User: What chemical problem does this site on 2-amino-4-hydroxy-6-hydroxymethyldihydropteridine pyrophosphokinase, from a Deltaproteobacteria bacterium, pose for a 79-residue minibinder?

The target: MRYYLGLGSNLGDSKAYLREALTLIEKQGLGKVIAKSSLYRTEPMGNPNQDWYWNAVVLVESEQGPQEMMKGLLAIEEKLGRKRAQKGKNLPRTIDLDILLADDMIIKGDELIIPHPRMEGRRFVLEPLSELDSNLVHPLLKKTIGELLSELKDSGVVEKVNEKL

The starting binder: MSERERIAEELLEFARRNGFKIVLDDDDDEANAAFLAYVMYRRGFTDPEDRRLLRRFLREFRGISLEEYRREIERAARQ

A model of the two together, with the target as the first chain:
Amino acid sequence: MRYYLGLGSNLGDSKAYLREALTLIEKQGLGKVIAKSSLYRTEPMGNPNQDWYWNAVVLVESEQGPQEMMKGLLAIEEKLGRKRAQKGKNLPRTIDLDILLADDMIIKGDELIIPHPRMEGRRFVLEPLSELDSNLVHPLLKKTIGELLSELKDSGVVEKVNEKL
Amino acid sequence: MSERERIAEELLEFARRNGFKIVLDDDDDEANAAFLAYVMYRRGFTDPEDRRLLRRFLREFRGISLEEYRREIERAARQ
Repeated sequence: MRYYLGLGSNLGDSKAYLREALTLIEKQGLGKVIAKSSLYRTEPMGNPNQDWYWNAVVLVESEQGPQEMMKGLLAIEEKLGRKRAQKGKNLPRTIDLDILLADDMIIKGDELIIPHPRMEGRRFVLEPLSELDSNLVHPLLKKTIGELLSELKDSGVVEKVNEKL
Repeated sequence: MSERERIAEELLEFARRNGFKIVLDDDDDEANAAFLAYVMYRRGFTDPEDRRLLRRFLREFRGISLEEYRREIERAARQ
């Protein structure tokens, strides 16, 4: 099964956290990273003087089902210092790992929704995902990632860094 | 067959004829029907019968109008 995963960090050495997350994905048997986007950075909306968010998207080929993938990603987040029960949803995080897509499947489960329920409104997801495959079809919305990106109404700044993850 | 059972079957047929590959992981028929109705709403209506089916679902399972449902979905998306 092929997974598109979203990665984010805005606390500490964010690039190092993103790269360590990829190493742990493979080392812990969750799958093989077969494609990586460039790094992207976004200015924080709530406090313009805080550190930037860093984002990327990766394609992972895996023998794991979506529930096992989710559990593995949560374990990596915990290992890298993210606390699950944080007060306030805008707190800085060492690492944030999300399942964006799992093949062309639509999955609803406890604490697991695929496609990611808010990805089509997030430039920091759609830009790196479009870098990997702008012709990829969102299985629920029946639109390509390129179309979703072109339809964004949010004018937030997401900057592609000339550096691969 | 109850009206609720008919609605749930029609929602499954909507998903099948639109080529959705949907995996449901609980045994709650009402929760499954609610998720299928959500998929229909998010996909949008290309057939007037689909909008009528969603209205039947909302009346029978939720007791709310389509406008109330739209507001509920929009509110949840902002959280």

Reply: The site mixes greasy side chains, charges and exposed backbone, so a binder must cover hydrocarbon without stranding polar groups. The target presents a strand through Ile106, Ile107 and Lys108, a loop bearing Leu140 and Lys142, and the acids Asp104 and Glu120. All structures and binding effects here are computed estimates, untested by experiment.

User: The first candidate has histidine in place of Arg43, which lies in the binder's second helix against the target's Lys142. Does it lose affinity?

Reply: No, it is predicted to gain affinity. His43 hydrogen-bonds to the backbone of the target's Leu140. Removing a positive charge beside Lys142 may also help. This becomes the parent, the design that receives the next mutation.

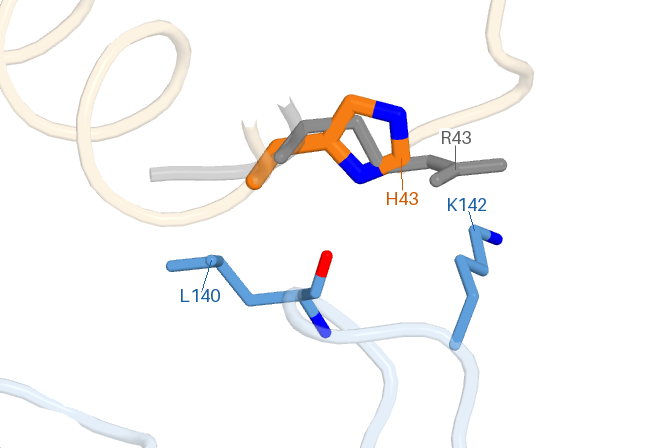
Histidine (orange) in place of Arg43 (gray), with the target's Leu140 and Lys142 (blue). Here and below, any dashes link polar atoms that lie close in one sampled model; the text goes by what most predictions agree on, which may be fewer bonds.

User: Ile22, in the binder's strand, rests against the target's Ile106. Would valine in its place compromise the hold?

Reply: Unlikely; the predicted hold stays about the same. Val22 still meets Ile106, presumably because it is also branched and greasy, though a backbone hydrogen bond from the binder's Val23 to the target's Lys108 disappears. The parent keeps Ile22.

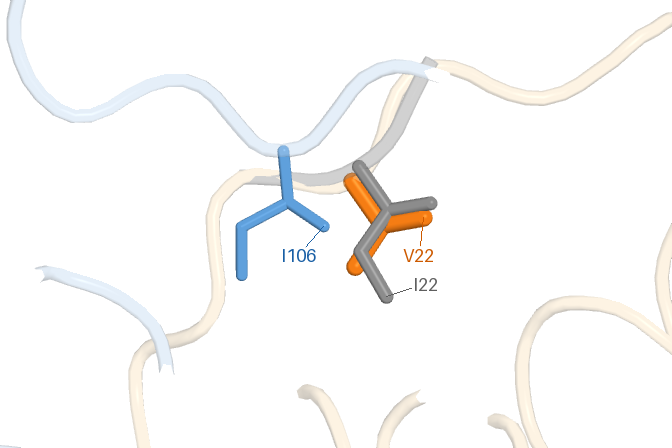
Valine in place of Ile22, beside the target's Ile106.

User: Phe35, in the binder's second helix, covers the target's Ile106, Ile107 and Lys108. True or false: glutamate in its place would outperform the parent.

Reply: False, it is predicted to underperform badly, and no reliable bound arrangement emerges. Despite the nearby lysine, a carboxylate probably pays heavily for shedding water against isoleucines. Phe35 stays.

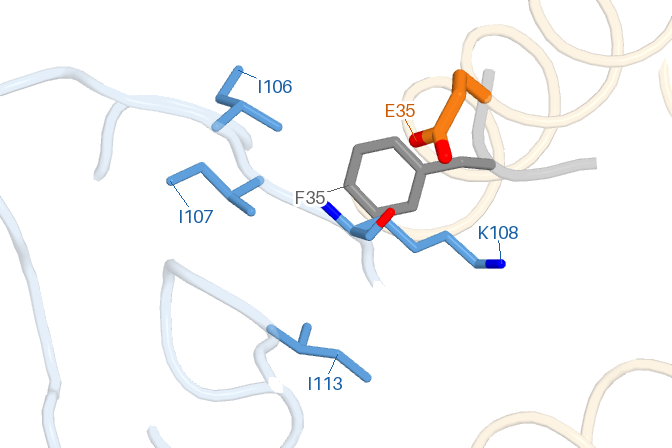
Glutamate in place of Phe35, with the target's Ile106, Ile107, Lys108 and Ile113.

User: Gly19, in a binder loop, has no consistent target contact. With tryptophan in its place, is binding more or less avid?

Reply: Less avid, the predictions suggest. Trp19 only grazes the target's Lys142, while the binder's Val23 gains contact with the target's Met105. The contacts do not explain the decline; perhaps the loop needs glycine's conformational freedom. Gly19 remains.

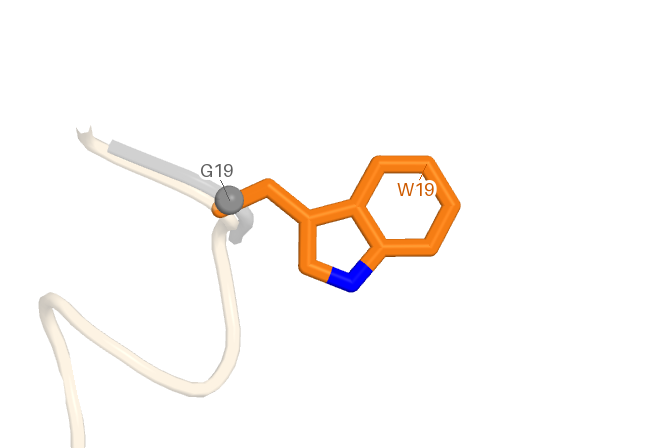
Tryptophan in place of Gly19, with no target residue close enough to draw.

User: Arg42, in the binder's second helix, forms a salt bridge with the target's Glu120 and leans on Leu140. Does lysine in its place favour binding or disfavour it?

Reply: It favours predicted binding. Lys42 keeps both interactions and also reaches Leu141, so its slimmer chain may fit better among the leucines. Elsewhere, the binder's Asp26 meets the target's Gly109 but nears the like-charged Asp110, and the binder's Gln79 backbone hydrogen-bonds to the target's Arg122. The parent now carries Lys42 and His43.

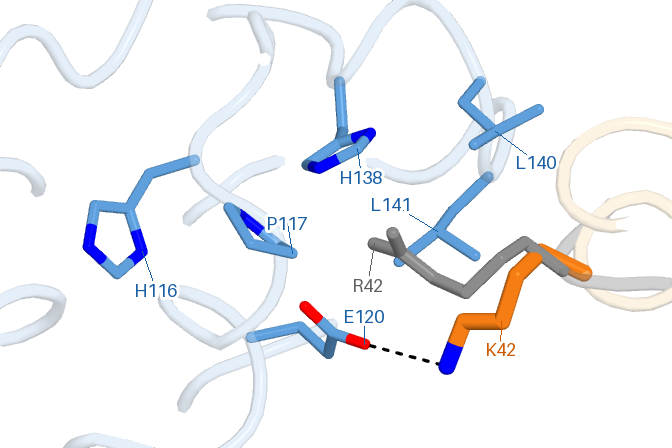
Lysine in place of Arg42, with target residues including Pro117, Glu120, Leu140 and Leu141.

User: In this parent, Phe35 touches the target's Ile106, Ile107, Lys108 and Ile113. Will isoleucine in its place let the binder engage more strongly?

Reply: No, less strongly, by prediction. Ile35 reaches only Lys108, and the binder's Val23 and Asp25 lose their backbone hydrogen bonds to that residue. New contacts, including the binder's Tyr38 against Lys108, apparently do not compensate. Being greasy seems insufficient without the ring's reach, and Phe35 is retained.

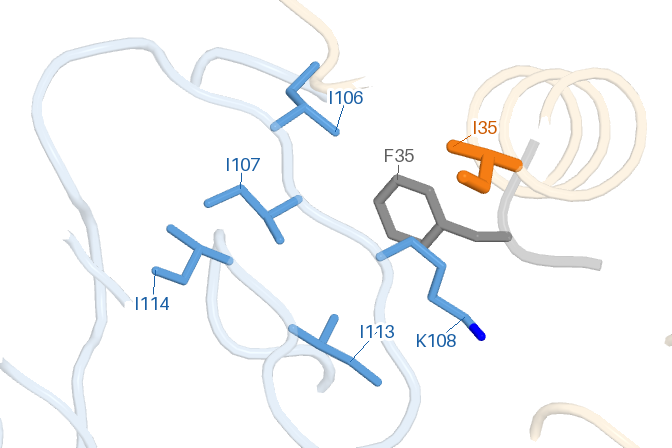
Isoleucine in place of Phe35, with target residues including Ile106, Ile107, Lys108 and Ile113.

User: The binder's Lys42 pairs with the target's Glu120 and lies along Leu140 and Leu141. Does the candidate with asparagine in its place lose affinity?

Reply: Yes, much of the predicted affinity is lost. Asn42 still touches both leucines, but the salt bridge is gone, and the binder's Phe35 slips off the target's Ile107. A short, neutral amide probably suits neither the acid nor its greasy neighbours. Lys42 stays.

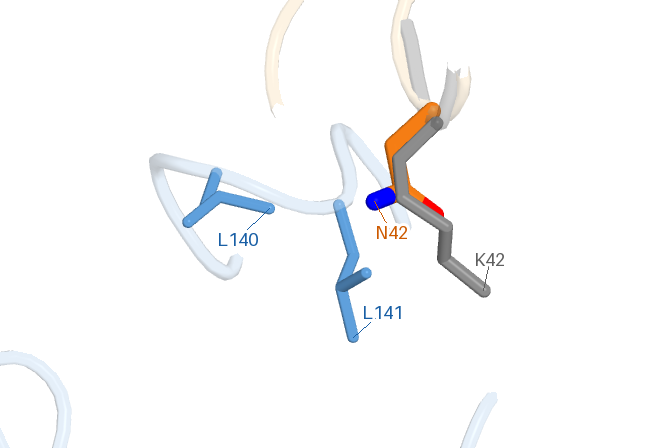
Asparagine in place of Lys42 near the target's Leu140 and Leu141, with the parent laid onto the new pose.

User: Would histidine in place of Ile22, the binder strand residue touching the target's Ile106, compromise the hold?

Reply: Yes, it is expected to compromise it severely. The candidate has no dependable modelled placement on the target. A flat, polar ring plausibly disrupts a spot that branched hydrocarbon fills well, so the parent is unchanged.

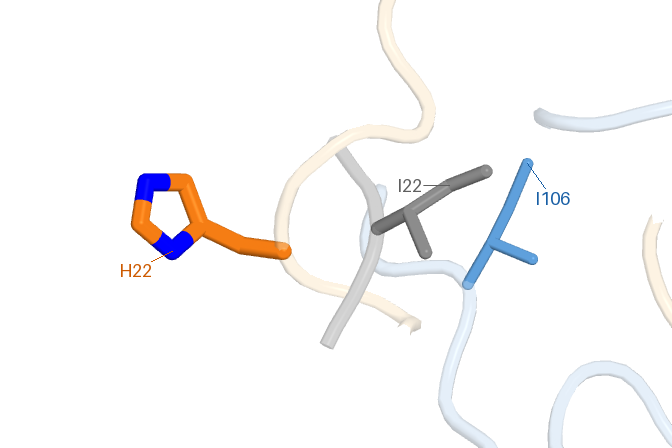
Histidine in place of Ile22 near the target's Ile106, with the candidate laid onto the parent's pose.

User: True or false: arginine in place of Phe35, the binder's ring over the target's isoleucines and Lys108, would outperform the parent.

Reply: False, its predicted binding is far weaker, with no trustworthy complex to inspect. Arginine has length, but it likely brings charge onto a greasy patch and close to a positive lysine. The mutation is dropped.

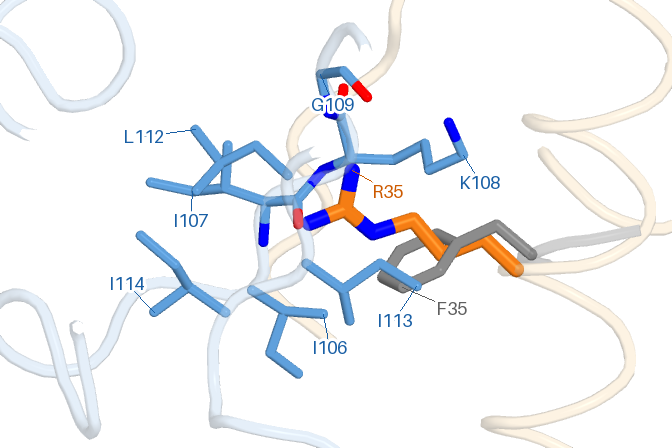
Arginine in place of Phe35, laid onto the parent's pose, with target residues including Ile106, Ile107, Lys108 and Ile113.

User: Phe20, in a binder loop, contacts the target's Ile106, Leu140 and Lys142. With leucine in its place, does the binder bind more or less avidly?

Reply: More avidly, according to the models, although Leu20 touches only Ile106. The binder's His43 now settles against Lys142, and its Asp26 no longer sits close to the target's Asp110. The smaller side chain may let the surfaces seat more comfortably. Leu20 joins Lys42 and His43 in the parent.

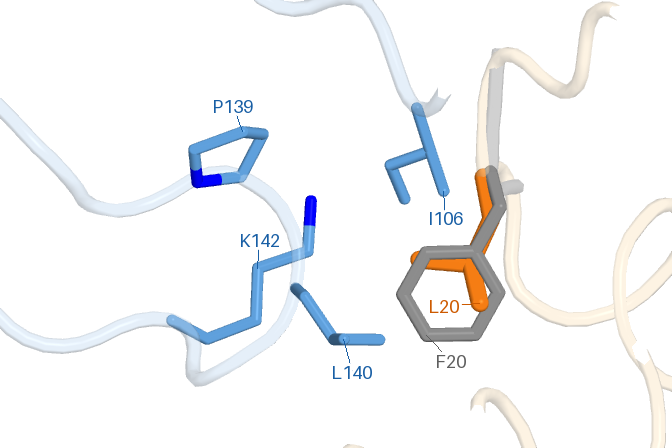
Leucine in place of Phe20, with the target's Ile106, Pro139, Leu140 and Lys142.

User: The binder's His43 hydrogen-bonds to the target's Leu140 backbone and touches Lys142. Does phenylalanine in its place favour binding or disfavour it?

Reply: Neither, in the predictions. Phe43 keeps the Lys142 contact and gives up the hydrogen bond, so that bond appears dispensable. What both rings may offer over the original arginine is an uncharged face beside the lysine. His43 is kept.

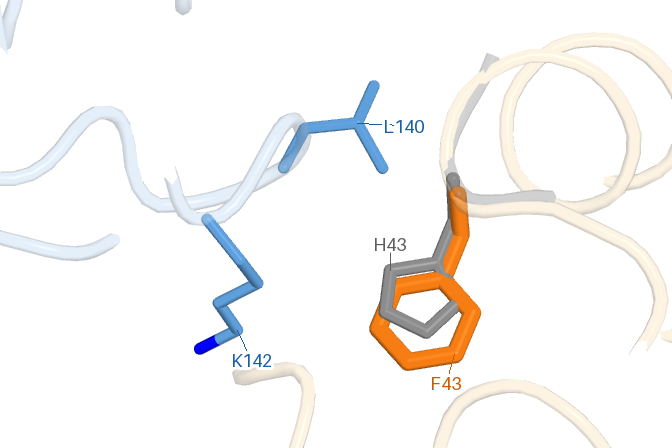
Phenylalanine in place of His43, with the target's Leu140 and Lys142.

User: Will alanine in place of Lys42, the binder's link to the target's Glu120, Leu140 and Leu141, let it engage more strongly?

Reply: No, predicted engagement is weaker. Ala42 retains only Leu140, and the binder's Asp26 again approaches the target's Asp110. As with asparagine, the missing salt bridge is a likely cause. Alanine's milder penalty may reflect that it puts no polar group among the leucines. Lys42 remains.

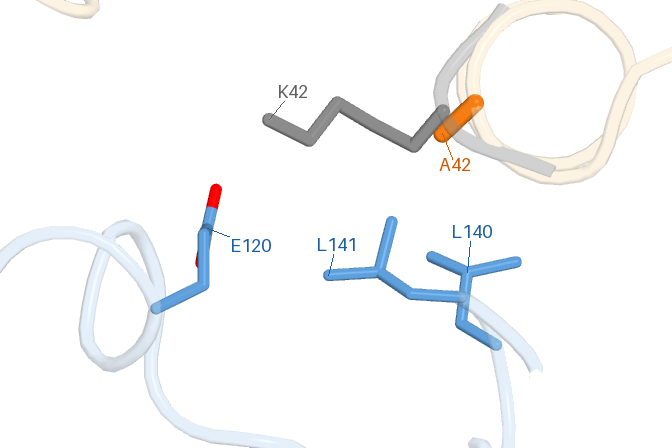
Alanine in place of Lys42, with the target's Glu120, Leu140 and Leu141.

User: Lys21, in a binder loop, touches the target's Asp104 and Met105, forming a salt bridge with the former and a backbone hydrogen bond with Ile106. Does the candidate with arginine in its place lose affinity?

Reply: No, predicted affinity is preserved. Arg21 reproduces all those interactions, though the binder's Asp26 drifts toward the target's Asp110. Either long, positive side chain seems to serve, and the parent keeps Lys21.

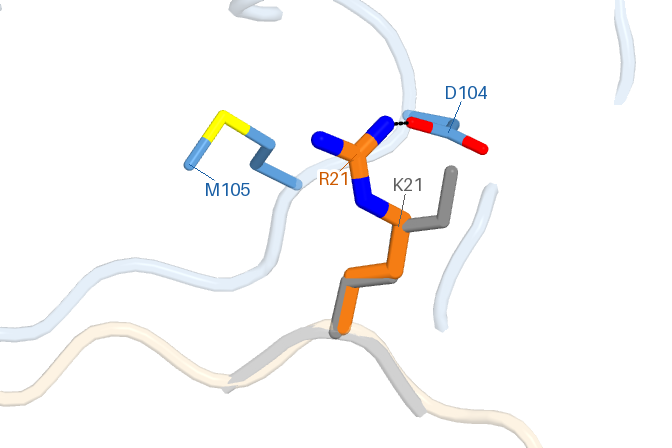
Arginine in place of Lys21, with the target's Asp104 and Met105.

User: Ala76, in the binder's fourth helix, just brushes the target's Arg118. Would glutamate in its place compromise the hold?

Reply: Unlikely; the computed hold is essentially unchanged. Glu76 also only skims Arg118 and forms no salt bridge, probably because it is too peripheral. Ala76 stays.

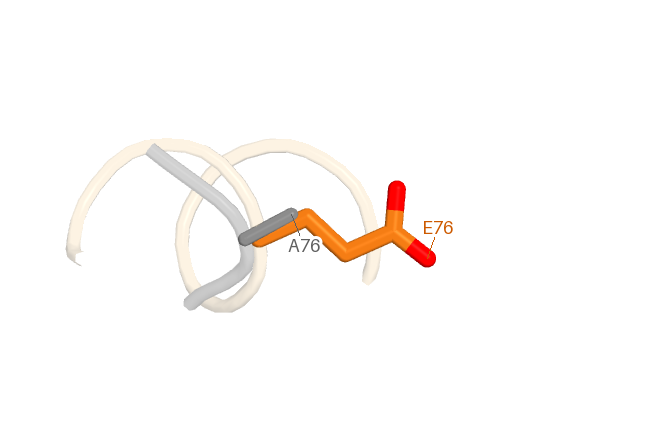
Glutamate in place of Ala76, with no target residue near enough to show.

User: The binder's Phe35 still spans the target's Ile106, Ile107, Lys108 and Ile113. True or false: serine in its place would outperform the parent.

Reply: False, it is predicted to fall far short. Ser35 touches Lys108 and hydrogen-bonds to its backbone, but leaves the isoleucines. The binder's Val23 and Asp25 lose their backbone bonds to Lys108, and Asp26 loses its salt bridge there. Despite small gains elsewhere, this suggests that the ring both covers the patch and steadies the neighbouring strand pairing. Phe35 stays.

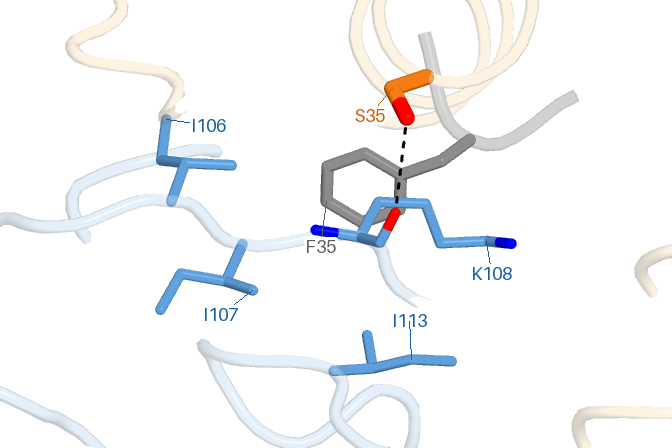
Serine in place of Phe35, with the target's Ile106, Ile107, Lys108 and Ile113.

User: Which design comes out best overall?

Reply: The one with leucine in place of Phe20, lysine in place of Arg42 and histidine in place of Arg43. It is predicted to bind far better than the starting design, with a confidently modelled interface.

Its sequence: MSERERIAEELLEFARRNGLKIVLDDDDDEANAAFLAYVMYKHGFTDPEDRRLLRRFLREFRGISLEEYRREIERAARQ

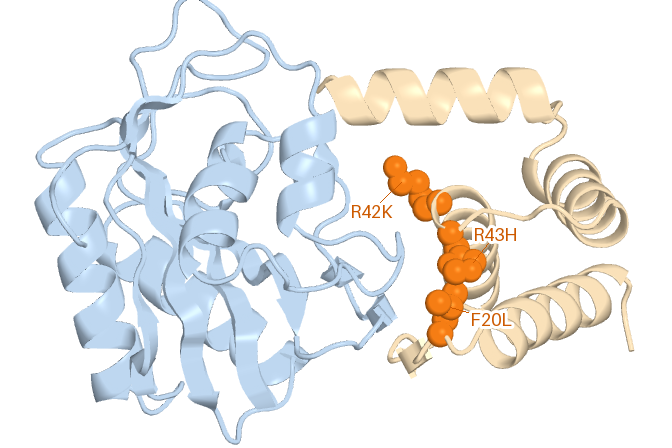
The final complex, with the target pale blue, the binder pale orange and the side chains that differ from the start as orange spheres.

User: What does this target want from a binder?

Reply: Along the target's strand, the predictions favour backbone pairing from the binder's Lys21, Val23 and Asp25 to Ile106 and Lys108, with the binder's Asp26 countering Lys108's charge. They favour phenylalanine at binder position 35, over the isoleucines, and branched hydrocarbon against Ile106: leucine at 20, and isoleucine or valine at 22. Lysine or arginine at 21 suits the target's Asp104.

Around the target's Leu140, which the binder's Val39 also touches, they favour lysine at 42, reaching Glu120, and histidine or phenylalanine at 43, beside Lys142.

They disfavour charged or smaller side chains at 35, histidine at 22, short neutral residues at 42 and tryptophan at 19. Adding an acid at the peripheral position 76 brings no predicted benefit.